Researcher: Which surface of the target does this nanobody cover?

Modeller: It covers a patch of strands, a short helical stretch and neighboring loops on gamma-glutamylcyclotransferase from Paraburkholderia. Every structure and effect here is predicted, and none rests on a binding measurement.

Researcher: The target sequence is: MTLTTRPDHFLYFAYGSNMCVGRLSAPERAPSTAVICSAYVAGRRLTFDKTSKDGSAKCDCEYTGNATDRVYGVVFEIHGSDKAALDRAEGKGYGYDALDIEVTAPTGPAVMLTYIATNKKAGLRPYDWYKQHVLDGASAANLPGDYISMIAAVESIPDSDDVRSARENAIRC

The starting nanobody is: QLQLVESGGGLVQAGGSMRLSCAASRNIRKYVMGWHRQAPGKQRELVAKIEIRADVYADSVKGRFTISRDNTKNTVYLQMNSLKVEDTAVYYCAASKPFSEEPYWGQGTQVTVSS

Computed backbone of the complex, before any changes:
Amino acid sequence: MTLTTRPDHFLYFAYGSNMCVGRLSAPERAPSTAVICSAYVAGRRLTFDKTSKDGSAKCDCEYTGNATDRVYGVVFEIHGSDKAALDRAEGKGYGYDALDIEVTAPTGPAVMLTYIATNKKAGLRPYDWYKQHVLDGASAANLPGDYISMIAAVESIPDSDDVRSARENAIRC
Amino acid sequence: QLQLVESGGGLVQAGGSMRLSCAASRNIRKYVMGWHRQAPGKQRELVAKIEIRADVYADSVKGRFTISRDNTKNTVYLQMNSLKVEDTAVYYCAASKPFSEEPYWGQGTQVTVSS
Repeated sequence: MTLTTRPDHFLYFAYGSNMCVGRLSAPERAPSTAVICSAYVAGRRLTFDKTSKDGSAKCDCEYTGNATDRVYGVVFEIHGSDKAALDRAEGKGYGYDALDIEVTAPTGPAVMLTYIATNKKAGLRPYDWYKQHVLDGASAANLPGDYISMIAAVESIPDSDDVRSARENAIRC
Repeated sequence: QLQLVESGGGLVQAGGSMRLSCAASRNIRKYVMGWHRQAPGKQRELVAKIEIRADVYADSVKGRFTISRDNTKNTVYLQMNSLKVEDTAVYYCAASKPFSEEPYWGQGTQVTVSS
């Protein structure tokens, strides 16, 4: 079995804050977003060490080669007209690259778009609101409890930009 | 605790159709819902499952059976067409969180297909 898409749509595997549907489906990102299913990528591990302009850490789907490592996430279907905006929101070419990755979905293996970090730094921390978006998205998708607990245990820091923090905390997942 | 109750089973002639229903005691939106069957002397096997918009069918039922869900009624359906004698089994509704190996099960409903 394989996943299929509507004409002029593509599949996208999100494993970070974009699992928060309210964030991903915003008009300036990918308003055509539809949830398809949950999935995982084998041989990779979720890390919080991708650099960003705001000085905080963002998620990466880091290659490990260990068959028991998994990154869980959500498969979305998105209309092709939203691809450019999604690329811009993800900073494609500026810390993430777009590539095709094999995920394991309920329907079996499928290849689809994801974003992988190209710029990482040890010792960074995610902002509290960023970590909360990842947690809320993972909870909404009913991802494994021990996986959600692992994310919850990641140390995060308050965002000193009060306007950004208020804006991000208002997003509903 | 999620409770599942199947209905709609019974006796049907080969070539006929039947629709099974599975009523859930609470919201099923976040669950992977499925149908399994167990024929006499055989192990329980997956027939179909659905997570949101992703569905999977056993090869033996592809093109004949359709799984669907109505989240407003917390109900999952199995539409069975072109029934064969080998479809005779107890059919069980199942619900699990994604990637869970411990589903909630219904009590089952007998489907008997006569020639």

Numbering runs sequentially along each chain, without an antibody scheme. How do the two meet?

Modeller: The binder's CDR2 lies along target residues V35 to S38, CDR1 meets target A140 and N142, and CDR3 reaches target Y40, Y72 and N142. Each candidate mutates the binder and is compared with the reference, the best design so far.

Researcher: What does D to I at position 55 do?

Modeller: It is computed to be favorable, and I55 enters the reference. This CDR2 aspartate only grazes target T107, while isoleucine has no steady partner, and binder K62 loses its contact with target M1. These contacts do not explain the gain.

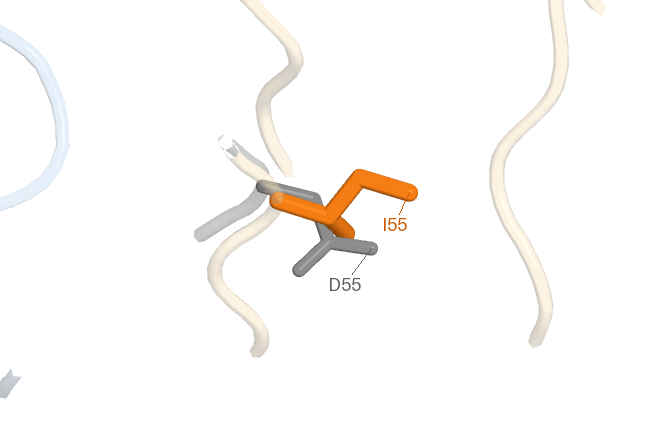
D to I at position 55, old side chain gray and new orange, with no target residue (blue in close-ups) near enough to draw. Each close-up shows one of several predicted models, with close polar atoms joined by dashes; a bond that most other predictions lack is treated as absent in the text.

Researcher: And V to N at position 32 with A to N at position 54?

Modeller: The predicted effect is strongly negative, with no reliable binding arrangement. In the reference, V32 in CDR1 brushes target P106 and A54 in CDR2 rests against target C37. Polar amides may suit these nonpolar contacts poorly, though neither mutation is isolated.

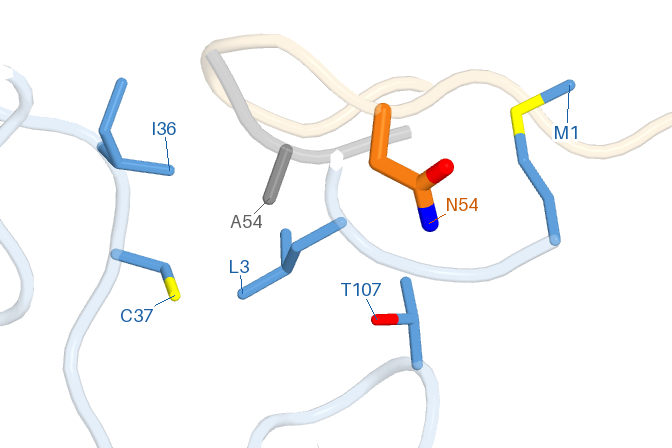
A to N at position 54, with target M1, L3, I36, C37 and T107.

Researcher: What about E to R at position 51 with R to G at position 53?

Modeller: That pair is computed to be highly unfavorable, and the binder cannot be placed confidently. Binder E51 hydrogen-bonds to the backbone and side chain of target S38, while R53 pairs backbone to backbone with target I36. Reversing one charge and adding a flexible glycine could unsettle this stretch of CDR2.

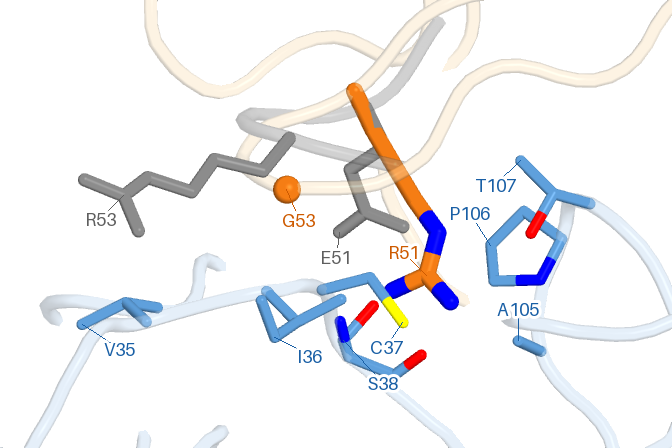
E to R at position 51 and R to G at position 53, overlaid on the reference pose, with target V35 to S38.

Researcher: Suppose the only mutation is R to W at position 53.

Modeller: Its predicted effect is strongly negative. Arginine lies against target I36, near the like charge of target R6. Tryptophan removes that charge pairing but yields no dependable complex, perhaps because its rigid rings are hard to accommodate.

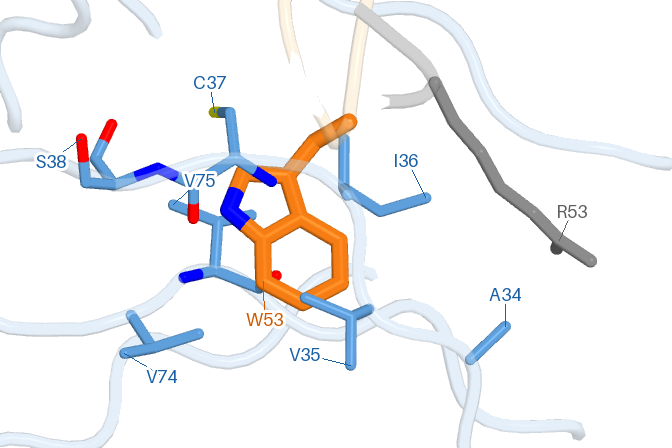
R to W at position 53, overlaid on the reference pose, with target A34 to S38.

Researcher: How do E to V at position 51 and R to I at position 53 fare?

Modeller: Together they are computed to be very unfavorable, leaving the binder's placement uncertain. Valine cannot supply glutamate's hydrogen bonds to target S38, and branched isoleucine may fit differently beside target I36. Either could be responsible.

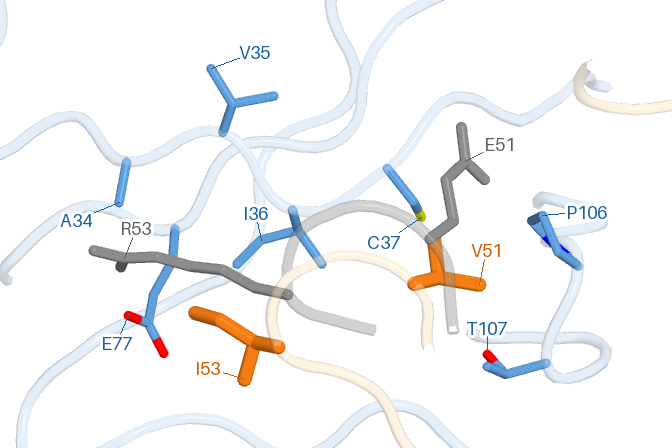
E to V at position 51 and R to I at position 53, with target I36, C37, E77 and P106.

Researcher: And K to Y at position 49 with E to Q at position 51?

Modeller: The predicted effect is neutral, so the reference stays. In CDR2, tyrosine keeps lysine's hydrogen bond to the target P106 backbone, and glutamine still bonds to target S38, though no longer to its backbone. New packing of binder I52 against target C37, and binder A54 against target P106, may compensate.

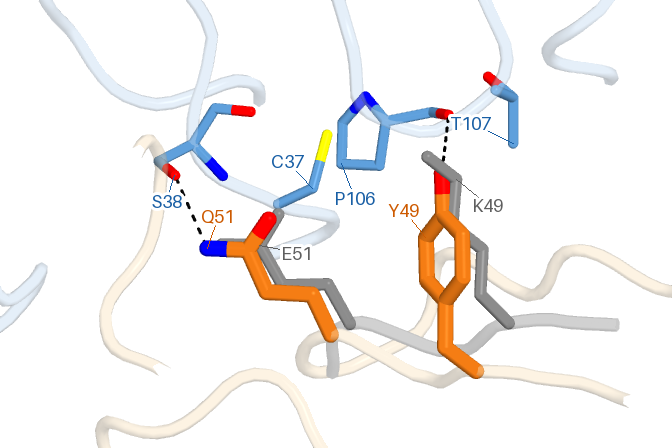
K to Y at position 49 and E to Q at position 51, with target C37, S38, P106 and T107.

Researcher: In CDR3, what comes of F to L at position 99?

Modeller: This candidate is computed to be unfavorable. Leucine retains contact with target S38, A39, Y40 and Y72 but loses P106 and P144. The larger aromatic ring probably fills this site better. Binder R53 gains a hydrogen bond to the target V35 backbone and moves away from target R6, apparently without making up the loss.

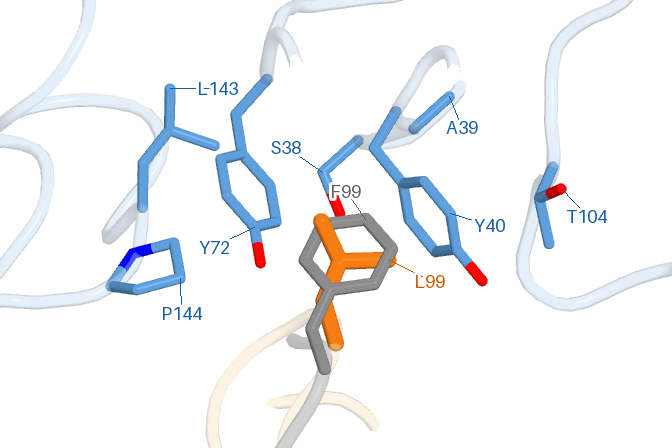
F to L at position 99, with target S38, A39, Y40, Y72 and P144.

Researcher: What about K to N at position 49 with V to F at position 56?

Modeller: The prediction is essentially unchanged, and neither is kept. Asparagine loses the hydrogen bond to target P106, while phenylalanine in CDR2 keeps valine's contact with target T107 and adds target M1. Loss and gain may cancel.

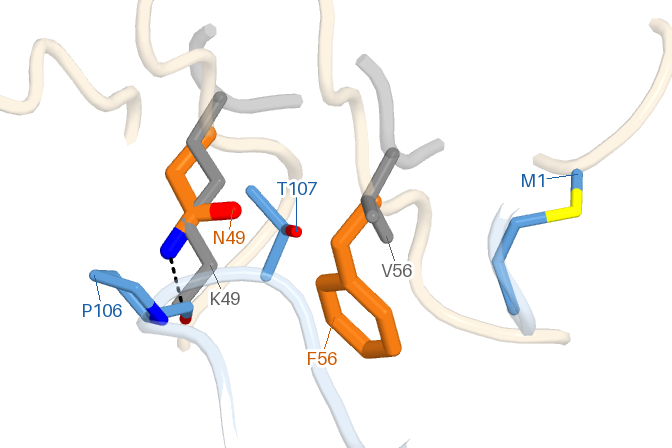
K to N at position 49 and V to F at position 56, with target M1, P106 and T107.

Researcher: And P to L at position 98?

Modeller: A large negative effect is predicted, with no trustworthy pose. The proline sits against target S38 and N142, and its ring restricts the backbone, which may hold CDR3 in shape for neighboring F99.

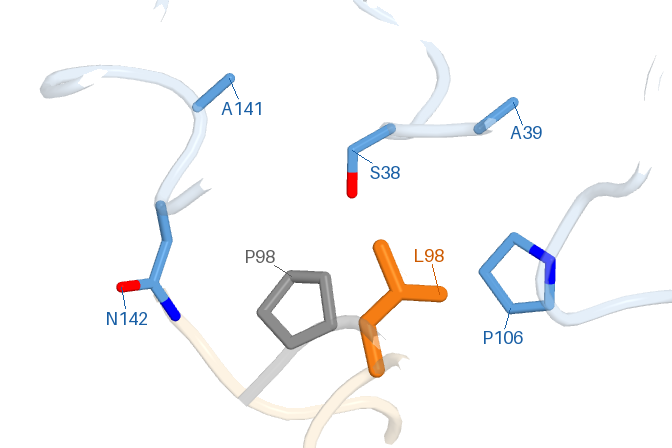
P to L at position 98, with target S38, A39, P106, A141 and N142.

Researcher: Beside it, what does K to Q at position 97 do?

Modeller: It is computed to be neutral, and the reference keeps lysine. Both side chains lean on target N142, suggesting that this contact does not need a positive charge.

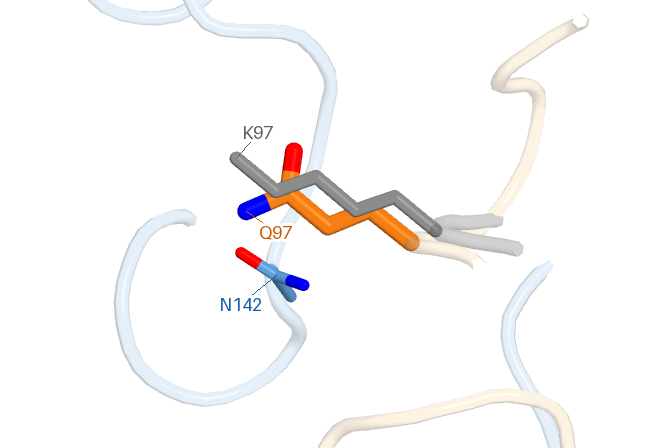
K to Q at position 97, with target N142.

Researcher: How about K to V at position 30 with I to D at position 52?

Modeller: The predicted effect is strongly negative, and no convincing complex emerges. K30 in CDR1 contacts target A140 and N142, while I52 in CDR2 covers target V35 and I36. Burying a carboxylate against those hydrophobic residues is plausibly costly, but valine may contribute too.

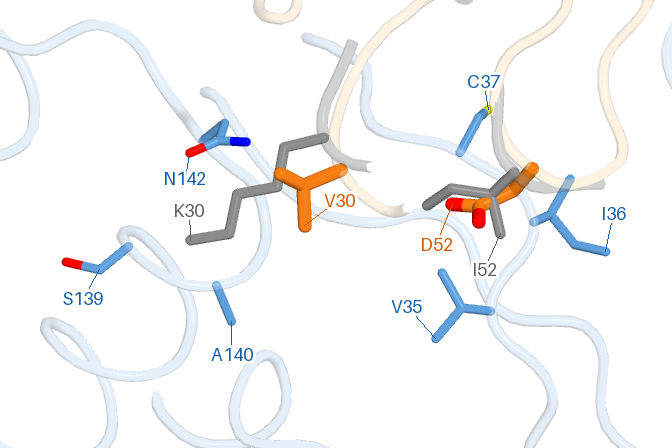
K to V at position 30 and I to D at position 52, with target V35, I36, A140 and N142.

Researcher: And K to N at position 30 with I to F at position 52?

Modeller: This pair is computed to be highly favorable and joins I55 in the reference. Asparagine keeps the backbone hydrogen bond to target N142 and adds bonds to N142 and the target A140 backbone. Phenylalanine covers target V35 and I36 as isoleucine does, possibly more fully. The credit cannot be divided between them.

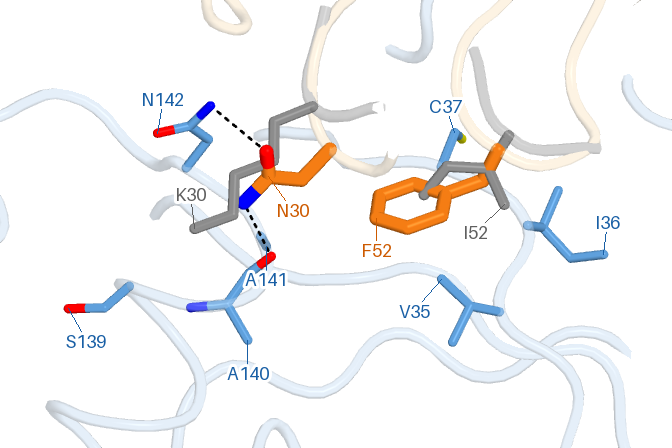
K to N at position 30 and I to F at position 52, with target V35, I36, A140 and N142.

Researcher: On that reference, what does R to F at position 53 do?

Modeller: Its predicted effect is strongly negative. Phenylalanine preserves both the backbone hydrogen bond and the packing with target I36, and removes the like charge near target R6, so the contacts leave this loss unexplained.

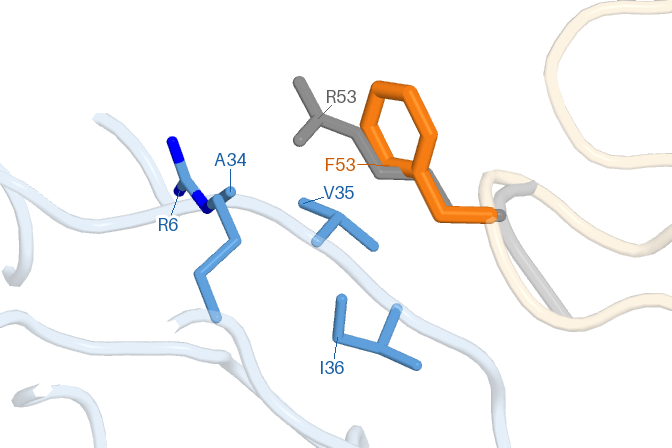
R to F at position 53, with target R6, A34, V35 and I36.

Researcher: What about P to D at position 98?

Modeller: It is computed to be very unfavorable, with no reliable placement. Aspartate, like leucine, gives up the ring that meets target S38 and N142. A loss with two such different replacements suggests that proline's shape and rigidity matter.

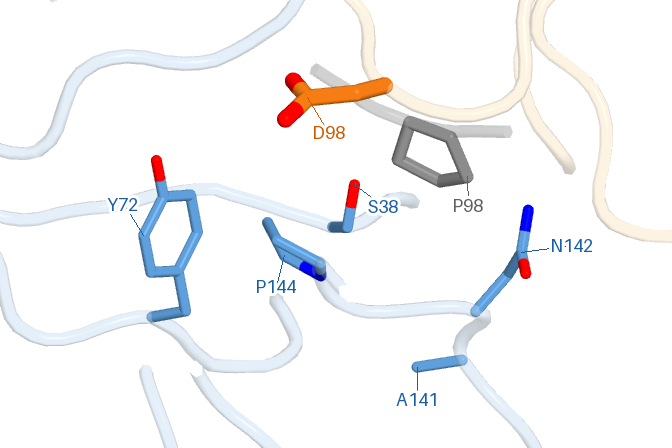
P to D at position 98, with target S38, Y72, A141, N142 and P144.

Researcher: And R to H at position 53?

Modeller: The predicted effect is negative. Histidine maintains arginine's contacts with target I36 and even adds a hydrogen bond to the target V35 backbone, so the contacts offer no clear cause.

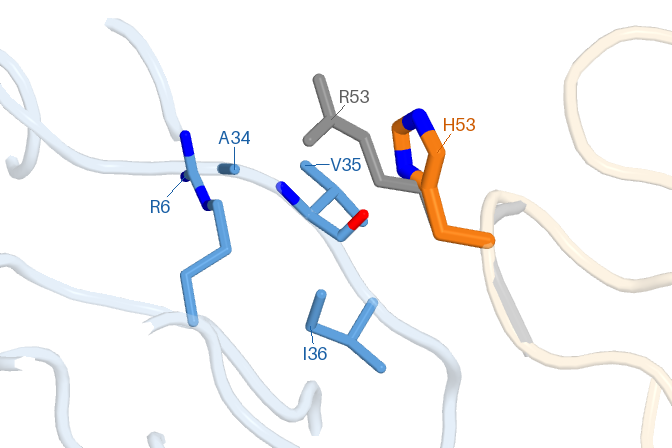
R to H at position 53, with target R6, A34, V35 and I36.

Researcher: What if R to F at position 53 comes with V to N at position 56?

Modeller: The combination is computed to be highly unfavorable, and its pose is uncertain. Asparagine replaces a nonpolar contact with target T107, but phenylalanine alone already carries a large penalty, so asparagine's share is unknown.

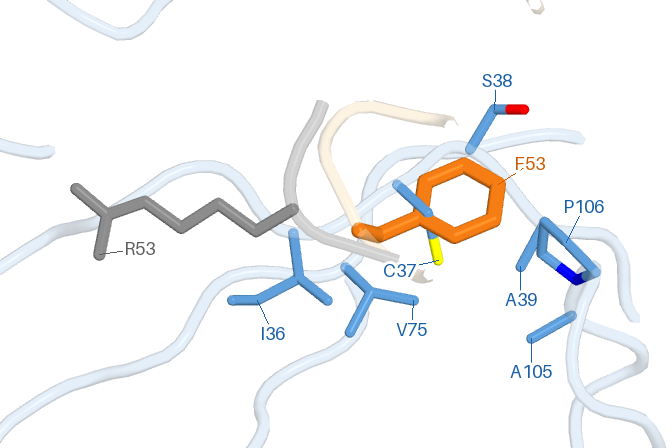
R to F at position 53, overlaid on the reference pose, with target I36 to A39 and P106.

Researcher: How do V to S at position 56 and K to D at position 97 fare?

Modeller: Their predicted effect is strongly negative, without a dependable binding mode. Serine offers less nonpolar surface to target T107, and short, negative aspartate may meet target N142 less well than lysine or glutamine. The two effects cannot be separated.

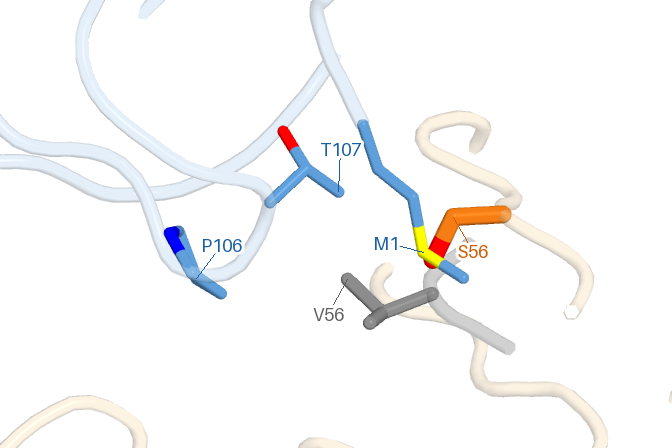
V to S at position 56, with target M1, P106 and T107.

Researcher: And R to E at position 53?

Modeller: That mutation is computed to be unfavorable. Glutamate keeps the backbone bond and packing with target I36, and its charge might be expected to suit target R6. The contacts do not show why arginine does better.

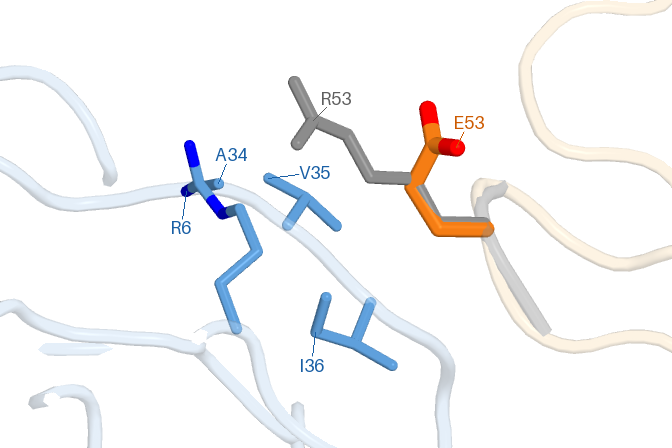
R to E at position 53, with target R6, A34, V35 and I36.

Researcher: Which candidate ranks highest overall?

Modeller: The one carrying N30, F52 and I55, which is computed to be far more favorable than the start and has a confidently predicted interface. Its sequence is: QLQLVESGGGLVQAGGSMRLSCAASRNIRNYVMGWHRQAPGKQRELVAKIEFRAIVYADSVKGRFTISRDNTKNTVYLQMNSLKVEDTAVYYCAASKPFSEEPYWGQGTQVTVSS

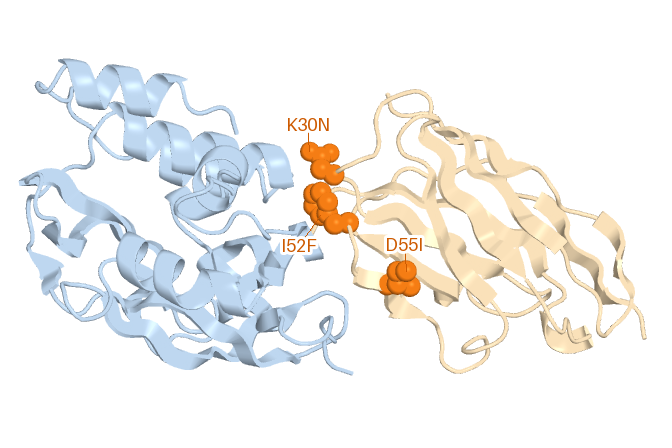
The whole final complex, target pale blue and binder pale orange, with the side chains that differ from the start as orange spheres.

Researcher: What does this target want from a binder?

Modeller: The predictions favor a CDR2 that pairs its backbone with target I36 through positions 53 and 54, offers target S38 a hydrogen-bonding side chain at 51, and covers target V35 and I36 with a hydrophobic one at 52. The best combination has F52 together with N30, whose amide bonds to target A140 and N142. Arginine leads every alternative tried at 53. In CDR3, they favor proline at 98 and phenylalanine at 99, against target Y40, Y72 and P144.

There is some latitude at binder position 49, and for Q51 or F56, each seen within a pair, as well as for Q97. The predictions argue against replacing P98, shrinking F99 or putting large aromatics at 53. Less certainly, because the mutations come in pairs, they disfavor valine or arginine at 51, aspartate at 52 or 97, and small polar residues at 54 or 56.